# Nanobody variants against a helix-turn-helix DNA binding domain protein

Target, a helix-turn-helix DNA binding domain protein: MSELVCQICDKQRNSLVNYKSRLNPDMEFMACSPCASGEIEPRWLVILMARSGTDVSRWVENRLYYGDDITSDHLN

Starting nanobody, numbered sequentially along the chain: EVQLVESGGGLVQPGGSLTLSCAASGFTFDAIKDAWYRQAPGKKRELVAGIYFNGYINYDDSVKGRFTISRDNAKNSVYLQMNSLRAEDTAVYYCARSESLSSGLLSIVWGQGTLVTVSS

Modelled complex:
Amino acid sequence: MSELVCQICDKQRNSLVNYKSRLNPDMEFMACSPCASGEIEPRWLVILMARSGTDVSRWVENRLYYGDDITSDHLN
Amino acid sequence: EVQLVESGGGLVQPGGSLTLSCAASGFTFDAIKDAWYRQAPGKKRELVAGIYFNGYINYDDSVKGRFTISRDNAKNSVYLQMNSLRAEDTAVYYCARSESLSSGLLSIVWGQGTLVTVSS
Repeated sequence: MSELVCQICDKQRNSLVNYKSRLNPDMEFMACSPCASGEIEPRWLVILMARSGTDVSRWVENRLYYGDDITSDHLN
Repeated sequence: EVQLVESGGGLVQPGGSLTLSCAASGFTFDAIKDAWYRQAPGKKRELVAGIYFNGYINYDDSVKGRFTISRDNAKNSVYLQMNSLRAEDTAVYYCARSESLSSGLLSIVWGQGTLVTVSS
């Protein structure tokens, strides 16, 4: 049986839900309830979308991502 | 479907080093990241290091400065160099690949694990 690891926070959980990304609606994650209900996005995706020209200010300014802090160097 | 096989585990003294390897084979969708997780007896599986296909690398704080993740695309392999090993690093280490399926669903594939024992 595979371990249930949240694809946003990388923590093992007892259950996961299918979460459709608010940042990139073409993507879905198996995520824990705290990440899904909080609309938390993976840090790598925030950076990828920003570098592709998407306005990510909502996620960066409100810390709606999991991982190390995102700085201006990451976004450029 | 991708298949992952870990190797390189073993018994090592504190302060020692090991290199873990993870060989990937089979069909891959849009790969997102390769990672090493570990699980000690009675504990939850935890992320050790991840390497994303956009170049981002992250480490758990407990291994920063001691472990290095790397990828060799020509060999379709990912590695974990473990230095300055401690007893608390004892665990089964699992390689994992996250990929985006054609439906847009992010999927994780796991290897079977390789045991690392750090003991004097």

All structures and binding outcomes described here are computed predictions, and none has been measured experimentally.

## 1. Tyr56Asp and Gly104Tyr

Combining Tyr56Asp in CDR2 with Gly104Tyr in CDR3 gives far lower predicted affinity than the starting nanobody, which remains the parent. In the parent, Tyr56 rests against target Arg43, and Gly104 makes a backbone-to-backbone hydrogen bond with target Glu28. The candidate cannot be placed reliably on the target. A bulky ring might disturb the backbone pairing, but the effects of the replacements cannot be separated.

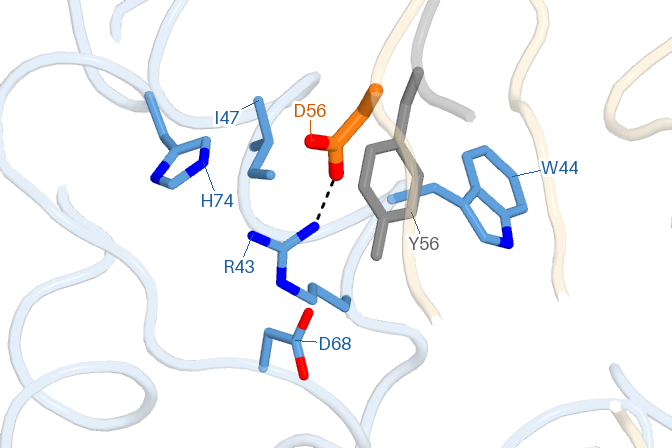
Tyr56Asp, with the old side chain in gray, the new one in orange, and target residues including Arg43, Trp44 and Asp68 in blue. Here and below, any dashes link polar atoms that lie close in one sampled model; the discussion ignores those that don't recur across predictions.

## 2. Ile32Tyr

With Ile32Tyr alone, in CDR1, predicted affinity is much lower, and the parent is kept. Ile32 makes a hydrophobic contact with Trp44, which lies in a target helix. No dependable bound structure emerges for the tyrosine candidate, suggesting that a compact aliphatic side chain suits this spot better than a long, rigid aromatic one.

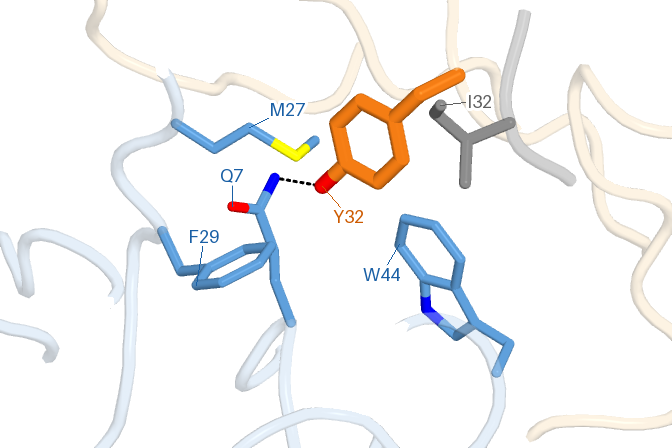
Ile32Tyr with target Gln7, Met27, Phe29 and Trp44.

## 3. Tyr56His and Ile108Thr

Tyr56His in CDR2 and Ile108Thr in CDR3 leave predicted affinity about the same and are not carried forward. His56 hydrogen-bonds to target Arg43, against which the tyrosine packs in the parent. Thr108 turns a glancing contact with target Gln7 into a hydrogen bond. Polar groups must give up water to form such bonds, which may explain the lack of a net gain.

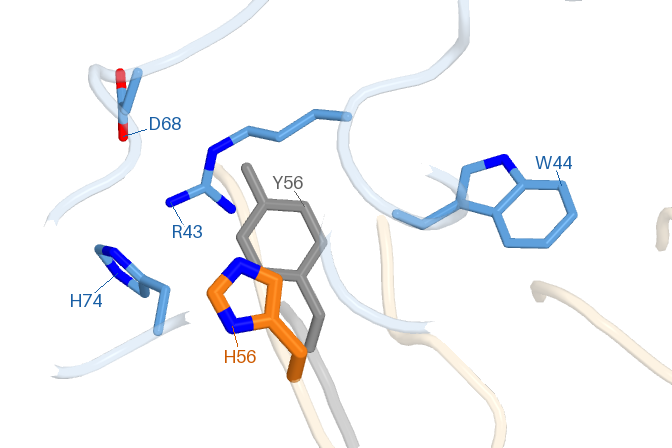
Tyr56His beside target Arg43, Trp44, Asp68 and His74.

## 4. Ser98Thr and Leu105Arg

The candidate carrying Ser98Thr and Leu105Arg, both in CDR3, has higher predicted affinity and becomes the parent. Leu105 only lies against target Glu28, whereas Arg105 forms a salt bridge with it, although binder Leu106 loses its backbone hydrogen bond to that glutamate. Neither residue at position 98 touches the target consistently. Charge complementarity is a plausible explanation, but the arginine is not tested separately.

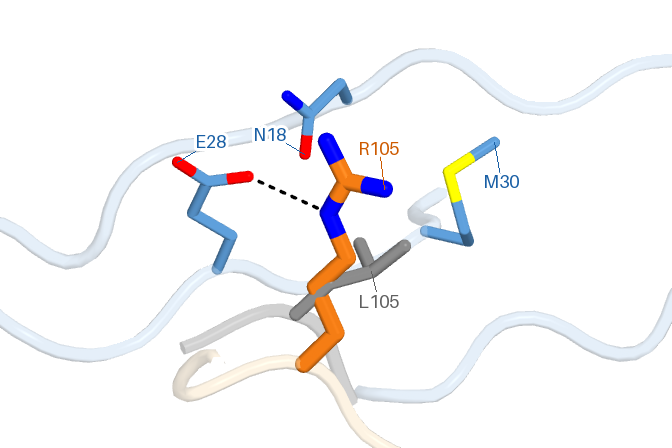
Leu105Arg with target Asn18, Glu28 and Met30.

## 5. Ser103Arg

After Ser103Arg in CDR3, predicted affinity is higher, and the replacement is retained. Ser103 grazes target Asp26, and Arg103 reaches Asp26 and Glu28 just as lightly. Binder Arg105 now packs against Glu28 without a salt bridge, and binder Arg45 loses its salt bridge to target Glu3. Extra positive charge near an acidic patch may help, though the direct contacts do not account for the gain.

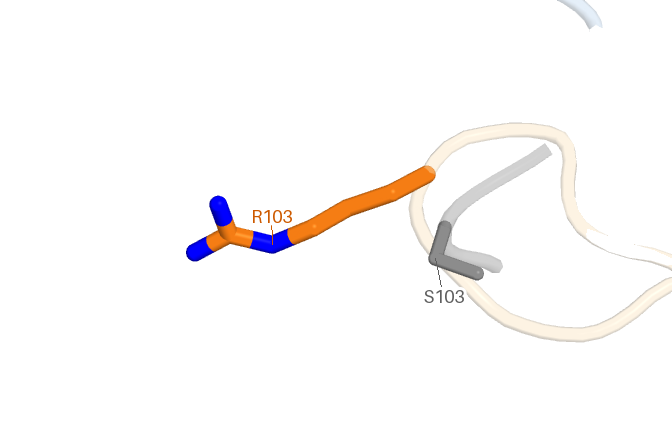
Ser103Arg, with no target residue near enough to be drawn.

## 6. Ala31Thr

Ala31Thr in CDR1 yields higher predicted affinity, making this candidate the new parent. Position 31 adjoins binder Ile32, but neither alanine nor threonine makes a lasting contact with the target. The contacts therefore offer no explanation, and an effect on the shape of the loop is only a possibility.

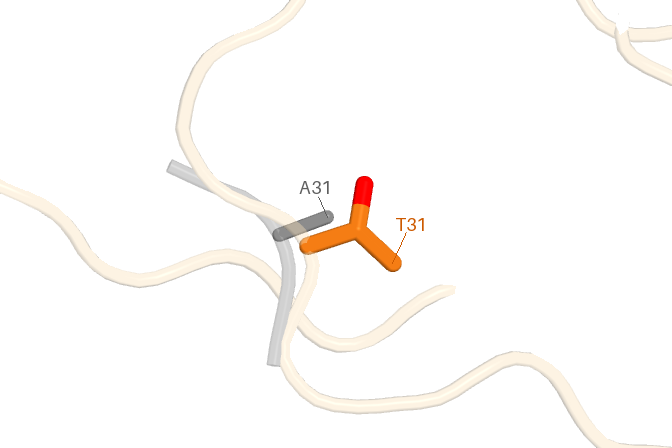
Ala31Thr, with no target residue within drawing distance.

## 7. Ser107Asp

With Ser107Asp in CDR3, predicted affinity is essentially unchanged, so the parent keeps its serine. Both side chains only brush target Gln7. The added negative charge finds no partner, consistent with a peripheral position that accepts either small polar residue.

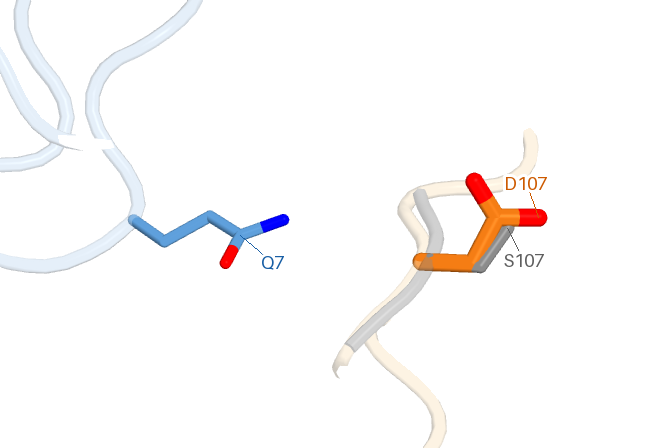
Ser107Asp next to target Gln7.

## 8. Gly104Thr, Leu106Ser and Ile108Leu

The CDR3 replacements Gly104Thr, Leu106Ser and Ile108Leu together give far lower predicted affinity and are dropped. In the parent, Gly104 pairs with the backbone of target Glu28, and Ile108 now lies against target Val5. Leu106 packs against target Gln7 and Phe29 and has a backbone hydrogen bond to Gln7. The candidate has no well-defined binding mode. Serine would remove much of the leucine's hydrophobic surface, but any of the replacements could contribute.

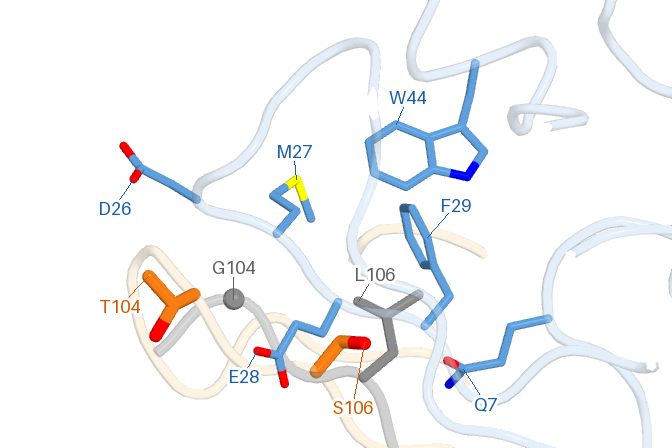
Leu106Ser and Gly104Thr with target residues including Gln7, Glu28 and Phe29.

## 9. Tyr52Arg and Tyr56His

When CDR2 carries Tyr52Arg and Tyr56His, predicted affinity is much lower, and the parent stands. Its Tyr52 leans on target Trp44, while Tyr56 contacts target Arg43 and Asp68, hydrogen-bonding to the latter. The candidate's placement is too uncertain to assign contacts. Since His56 is tolerated in candidate 3, suspicion falls on Arg52, which would replace aromatic packing with a positive charge near Arg43, although it is not tested alone.

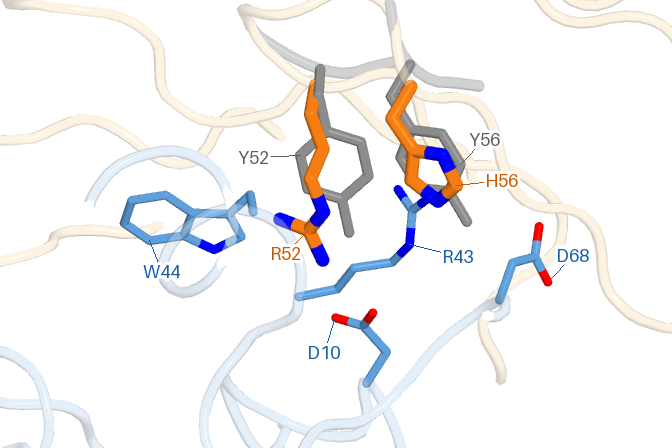
Tyr56His and Tyr52Arg with target Asp10, Arg43, Trp44 and Asp68.

## 10. Ile32Leu, Lys33Arg and Ile108Gln

Ile32Leu and Lys33Arg in CDR1, with Ile108Gln in CDR3, result in sharply lower predicted affinity and are not kept. Leu32 preserves the contact with target Trp44, and Arg33 the salt bridge to target Asp10, but Gln108 scarcely reaches target Val5, where isoleucine packs. In CDR2, Phe53 loses contact with Trp44, and Tyr56 disengages from target Asp68. Replacements that keep their own contacts may still unsettle a neighboring loop, though the responsible one is unclear here.

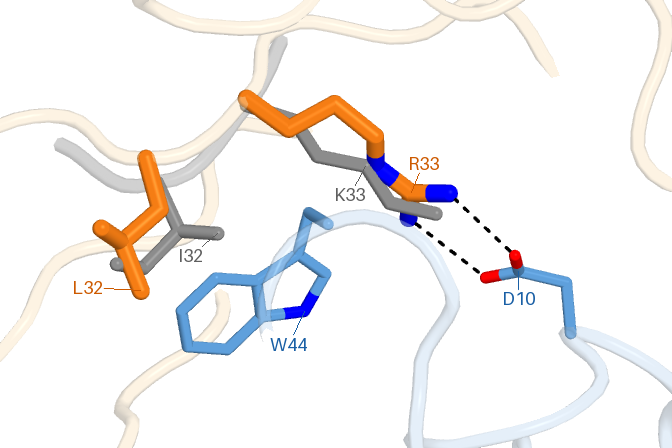
Ile32Leu and Lys33Arg beside target Asp10 and Trp44.

## 11. Ile32Tyr and Phe53Leu

Pairing Ile32Tyr in CDR1 with Phe53Leu in CDR2 makes predicted affinity far lower, and the parent is unchanged. Tyr32 keeps the contact with target Trp44 and adds Met27. Leu53, however, gives up the phenylalanine's packing against Trp44 and only skims target Leu48. Binder Tyr56 also loses its hydrogen bond to target Asp68, and Leu106 its packing against target Gln7. Together with candidate 2, this suggests that a ring at position 32 disturbs the surrounding fit.

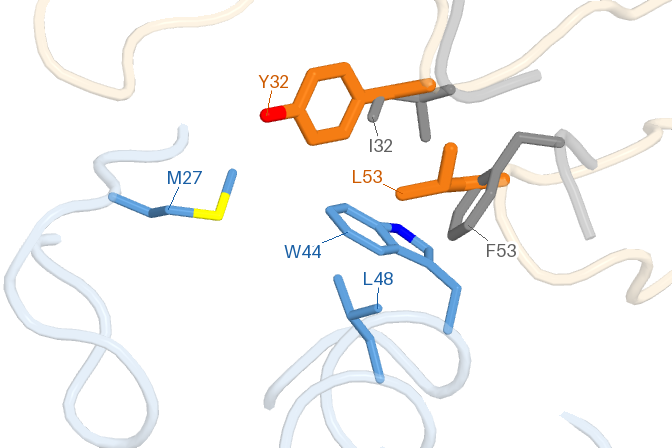
Ile32Tyr and Phe53Leu with target Met27, Trp44 and Leu48.

## 12. Tyr56Glu, Ser107Asp and Ile108Thr

With Tyr56Glu in CDR2 and Ser107Asp and Ile108Thr in CDR3, predicted affinity is higher, and all three pass into the parent. Glu56 exchanges the tyrosine's contacts with target Arg43 and Asp68 for a salt bridge to Arg43 and a hydrogen bond to target His74. Position 107 stays at the fringe of target Gln7, while Thr108 gives up the packing against target Val5.

A carboxylate complements arginine and histidine well, and the CDR3 replacements appear without net effect in candidates 3 and 7. Still, no candidate isolates Glu56, so the gain belongs to the combination.

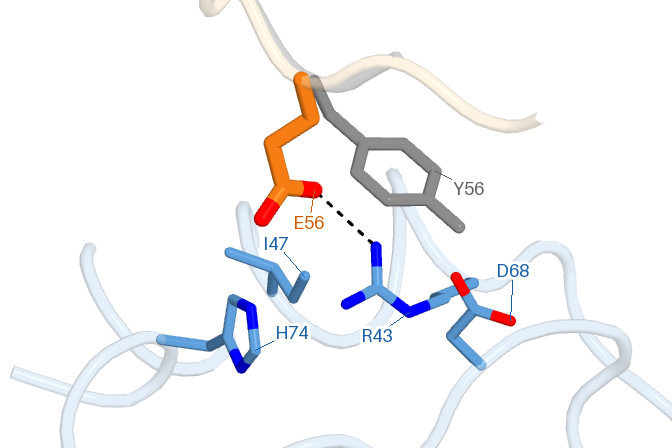
Tyr56Glu among target Arg43, Ile47, Asp68 and His74.

## 13. Leu106Pro

The single CDR3 replacement Leu106Pro gives much lower predicted affinity and is discarded. Pro106 keeps the backbone hydrogen bond to target Gln7 and the contact with target Phe29, but its remaining packing shifts from Gln7 to Met27. Proline is shorter than leucine and constrains the backbone, so the loss may reflect poorer filling of this site or strain in the loop.

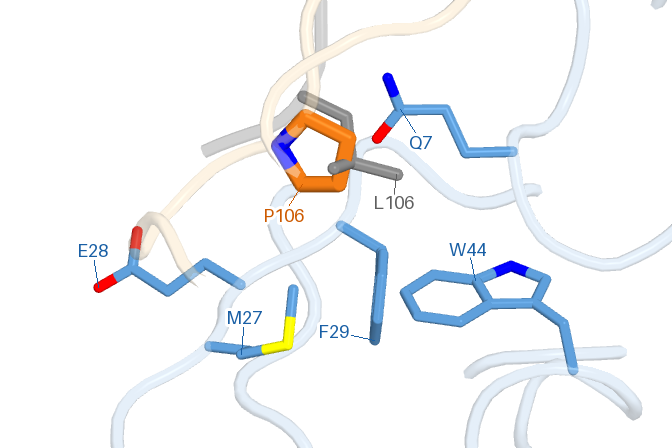
Leu106Pro with target residues including Gln7, Met27 and Phe29.

## 14. Ile32Trp and Glu56Phe

For Ile32Trp in CDR1 plus Glu56Phe in CDR2, predicted affinity is far lower, and neither is retained. Trp32 contacts target Met27 as well as Trp44. Phe56 lies against target Trp44, Ile47 and Arg51, at the cost of the glutamate's polar bonds to Arg43 and His74. Binder Asp61 also comes close to the like-charged target Asp68, and binder Arg105 leaves target Glu28. The added aromatic packing apparently fails to offset these changes.

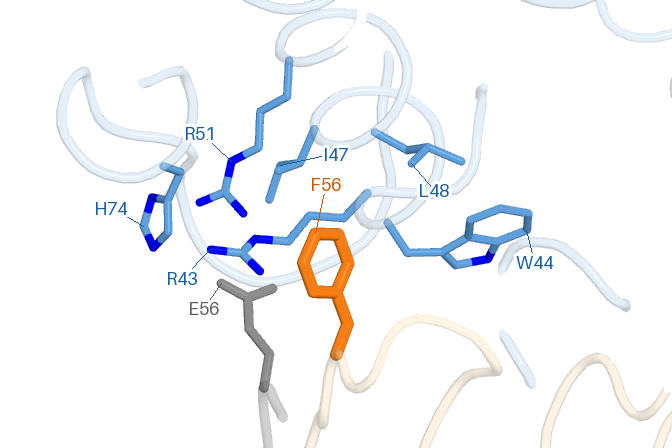
Glu56Phe with target residues including Arg43, Trp44, Ile47 and Arg51.

## 15. Tyr52Trp and Gly104Ile

Tyr52Trp in CDR2 and Gly104Ile in CDR3 produce sharply lower predicted affinity, leaving the parent in place. Trp52 still meets target Trp44, and Ile104 still pairs with the backbone of target Glu28. Nearby, binder Leu106 gains contacts with target Met27 and Trp44, while Arg105 loses its packing against Glu28. Added bulk may reposition CDR3, but these shifts do not clearly explain so large a loss.

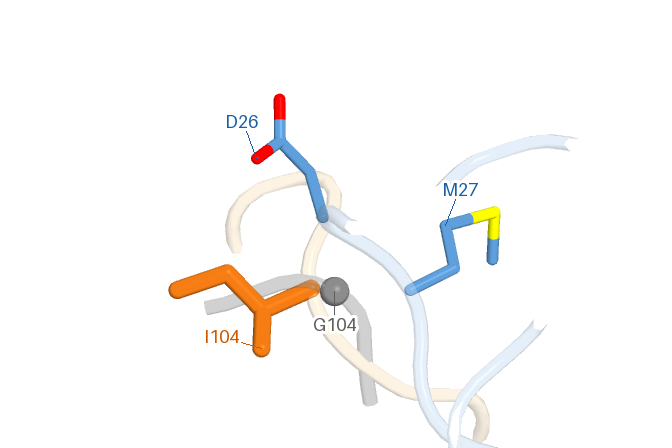
Gly104Ile beside target Asp26 and Met27.

## 16. Glu56Thr, Leu106Glu and Asp107His

A candidate with Glu56Thr in CDR2 and Leu106Glu and Asp107His in CDR3 has far lower predicted affinity and is set aside. No trustworthy complex is obtained. Threonine cannot reproduce the parent's salt bridge to target Arg43, and Glu106 would bring a charge to the nonpolar face of target Phe29. Either seems likelier to matter than the change at position 107, which hardly engages target Gln7.

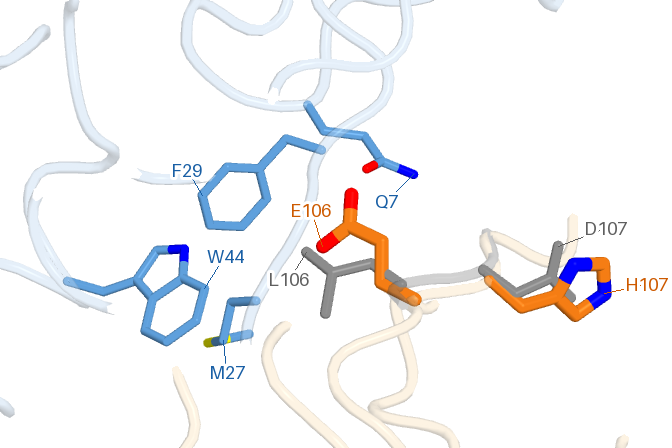
Leu106Glu and Asp107His, laid onto the parent's pose, with target Gln7, Met27, Phe29 and Trp44.

## 17. Ile32Leu

On its own, Ile32Leu in CDR1 leaves predicted affinity comparable to that of the parent, which keeps Ile32. Leucine matches isoleucine in size and hydrophobicity and likewise sits against target Trp44. This tolerance suggests that the loss in candidate 10 involves Lys33Arg, Ile108Gln or the combination of replacements, although the parent there is different.

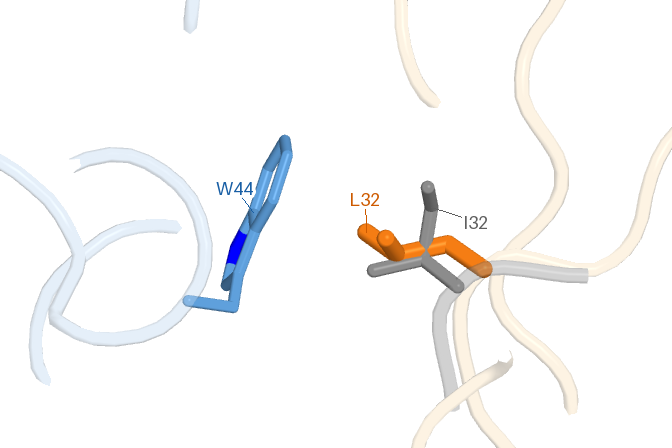
Ile32Leu next to target Trp44.

## 18. Ile32Phe and Gly104Met

With Ile32Phe in CDR1 and Gly104Met in CDR3, predicted affinity is much lower, and the parent is retained. The candidate settles into no reliable orientation, so the fate of the parent's packing against target Trp44 and backbone bond to target Glu28 is unknown. The result matches the other candidates with a ring at position 32 or a side chain at 104, without distinguishing the two effects.

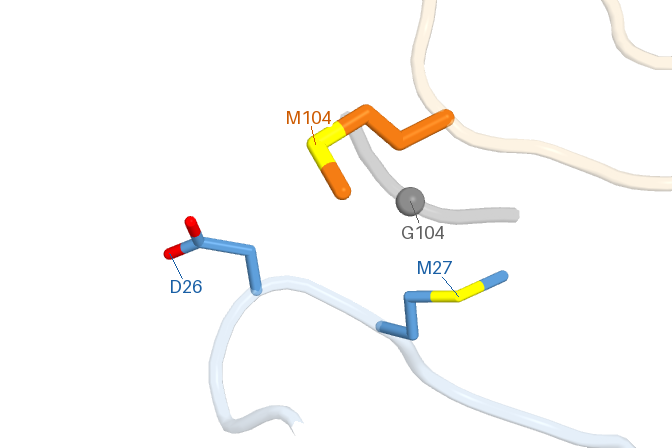
Gly104Met with target Asp26 and Met27.

## The best design and what the predictions favor

Candidate 12 is the best of the series, with far higher predicted affinity than the starting nanobody. It carries Ala31Thr, Tyr56Glu, Ser98Thr, Ser103Arg, Leu105Arg, Ser107Asp and Ile108Thr.

Final sequence: EVQLVESGGGLVQPGGSLTLSCAASGFTFDTIKDAWYRQAPGKKRELVAGIYFNGEINYDDSVKGRFTISRDNAKNSVYLQMNSLRAEDTAVYYCARTESLSRGRLDTVWGQGTLVTVSS

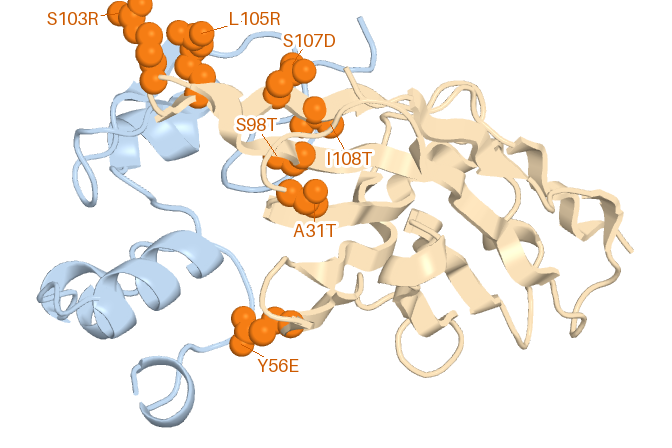
The whole final complex, with the target in pale blue, the binder in pale orange and the side chains that differ from the start as orange spheres.

On the target's helical surface, the predictions favor closely fitted hydrophobic packing around Trp44, supplied by binder Ile32, Tyr52 and Phe53, the last also reaching target Leu48. Position 32 suits a medium aliphatic side chain, either isoleucine or leucine. Beside this cluster, the favored combination places a glutamate at position 56 to meet target Arg43 and His74.

Along the target strand containing Glu28 and Phe29, the predictions favor binder Gly104 for backbone pairing and Leu106 for hydrophobic packing. Arginine is favored at position 103, near target Asp26 and Glu28, as is Arg105 in combination with Thr98. Thr31 helps without an evident contact.

The remaining interface lies on target loops. Binder Lys33, Tyr37 and Leu47 meet Asp10 through a salt bridge, a hydrogen bond and packing, respectively. Binder Tyr37 and Trp110 cover target Val5, and Lys44 and Arg45 contact target Gln12. The framework residues among these are never varied, so their preferences are untested.

The predictions argue against tyrosine at position 32 and proline at 106, each unfavorable alone. Evidence from combinations also cautions against other aromatics at 32, any side chain at 104, polar residues at 106, and replacing Lys33, Tyr52 or Phe53. Overall, they favor preserving the size and shape of the hydrophobic contacts while matching the target's charges around them.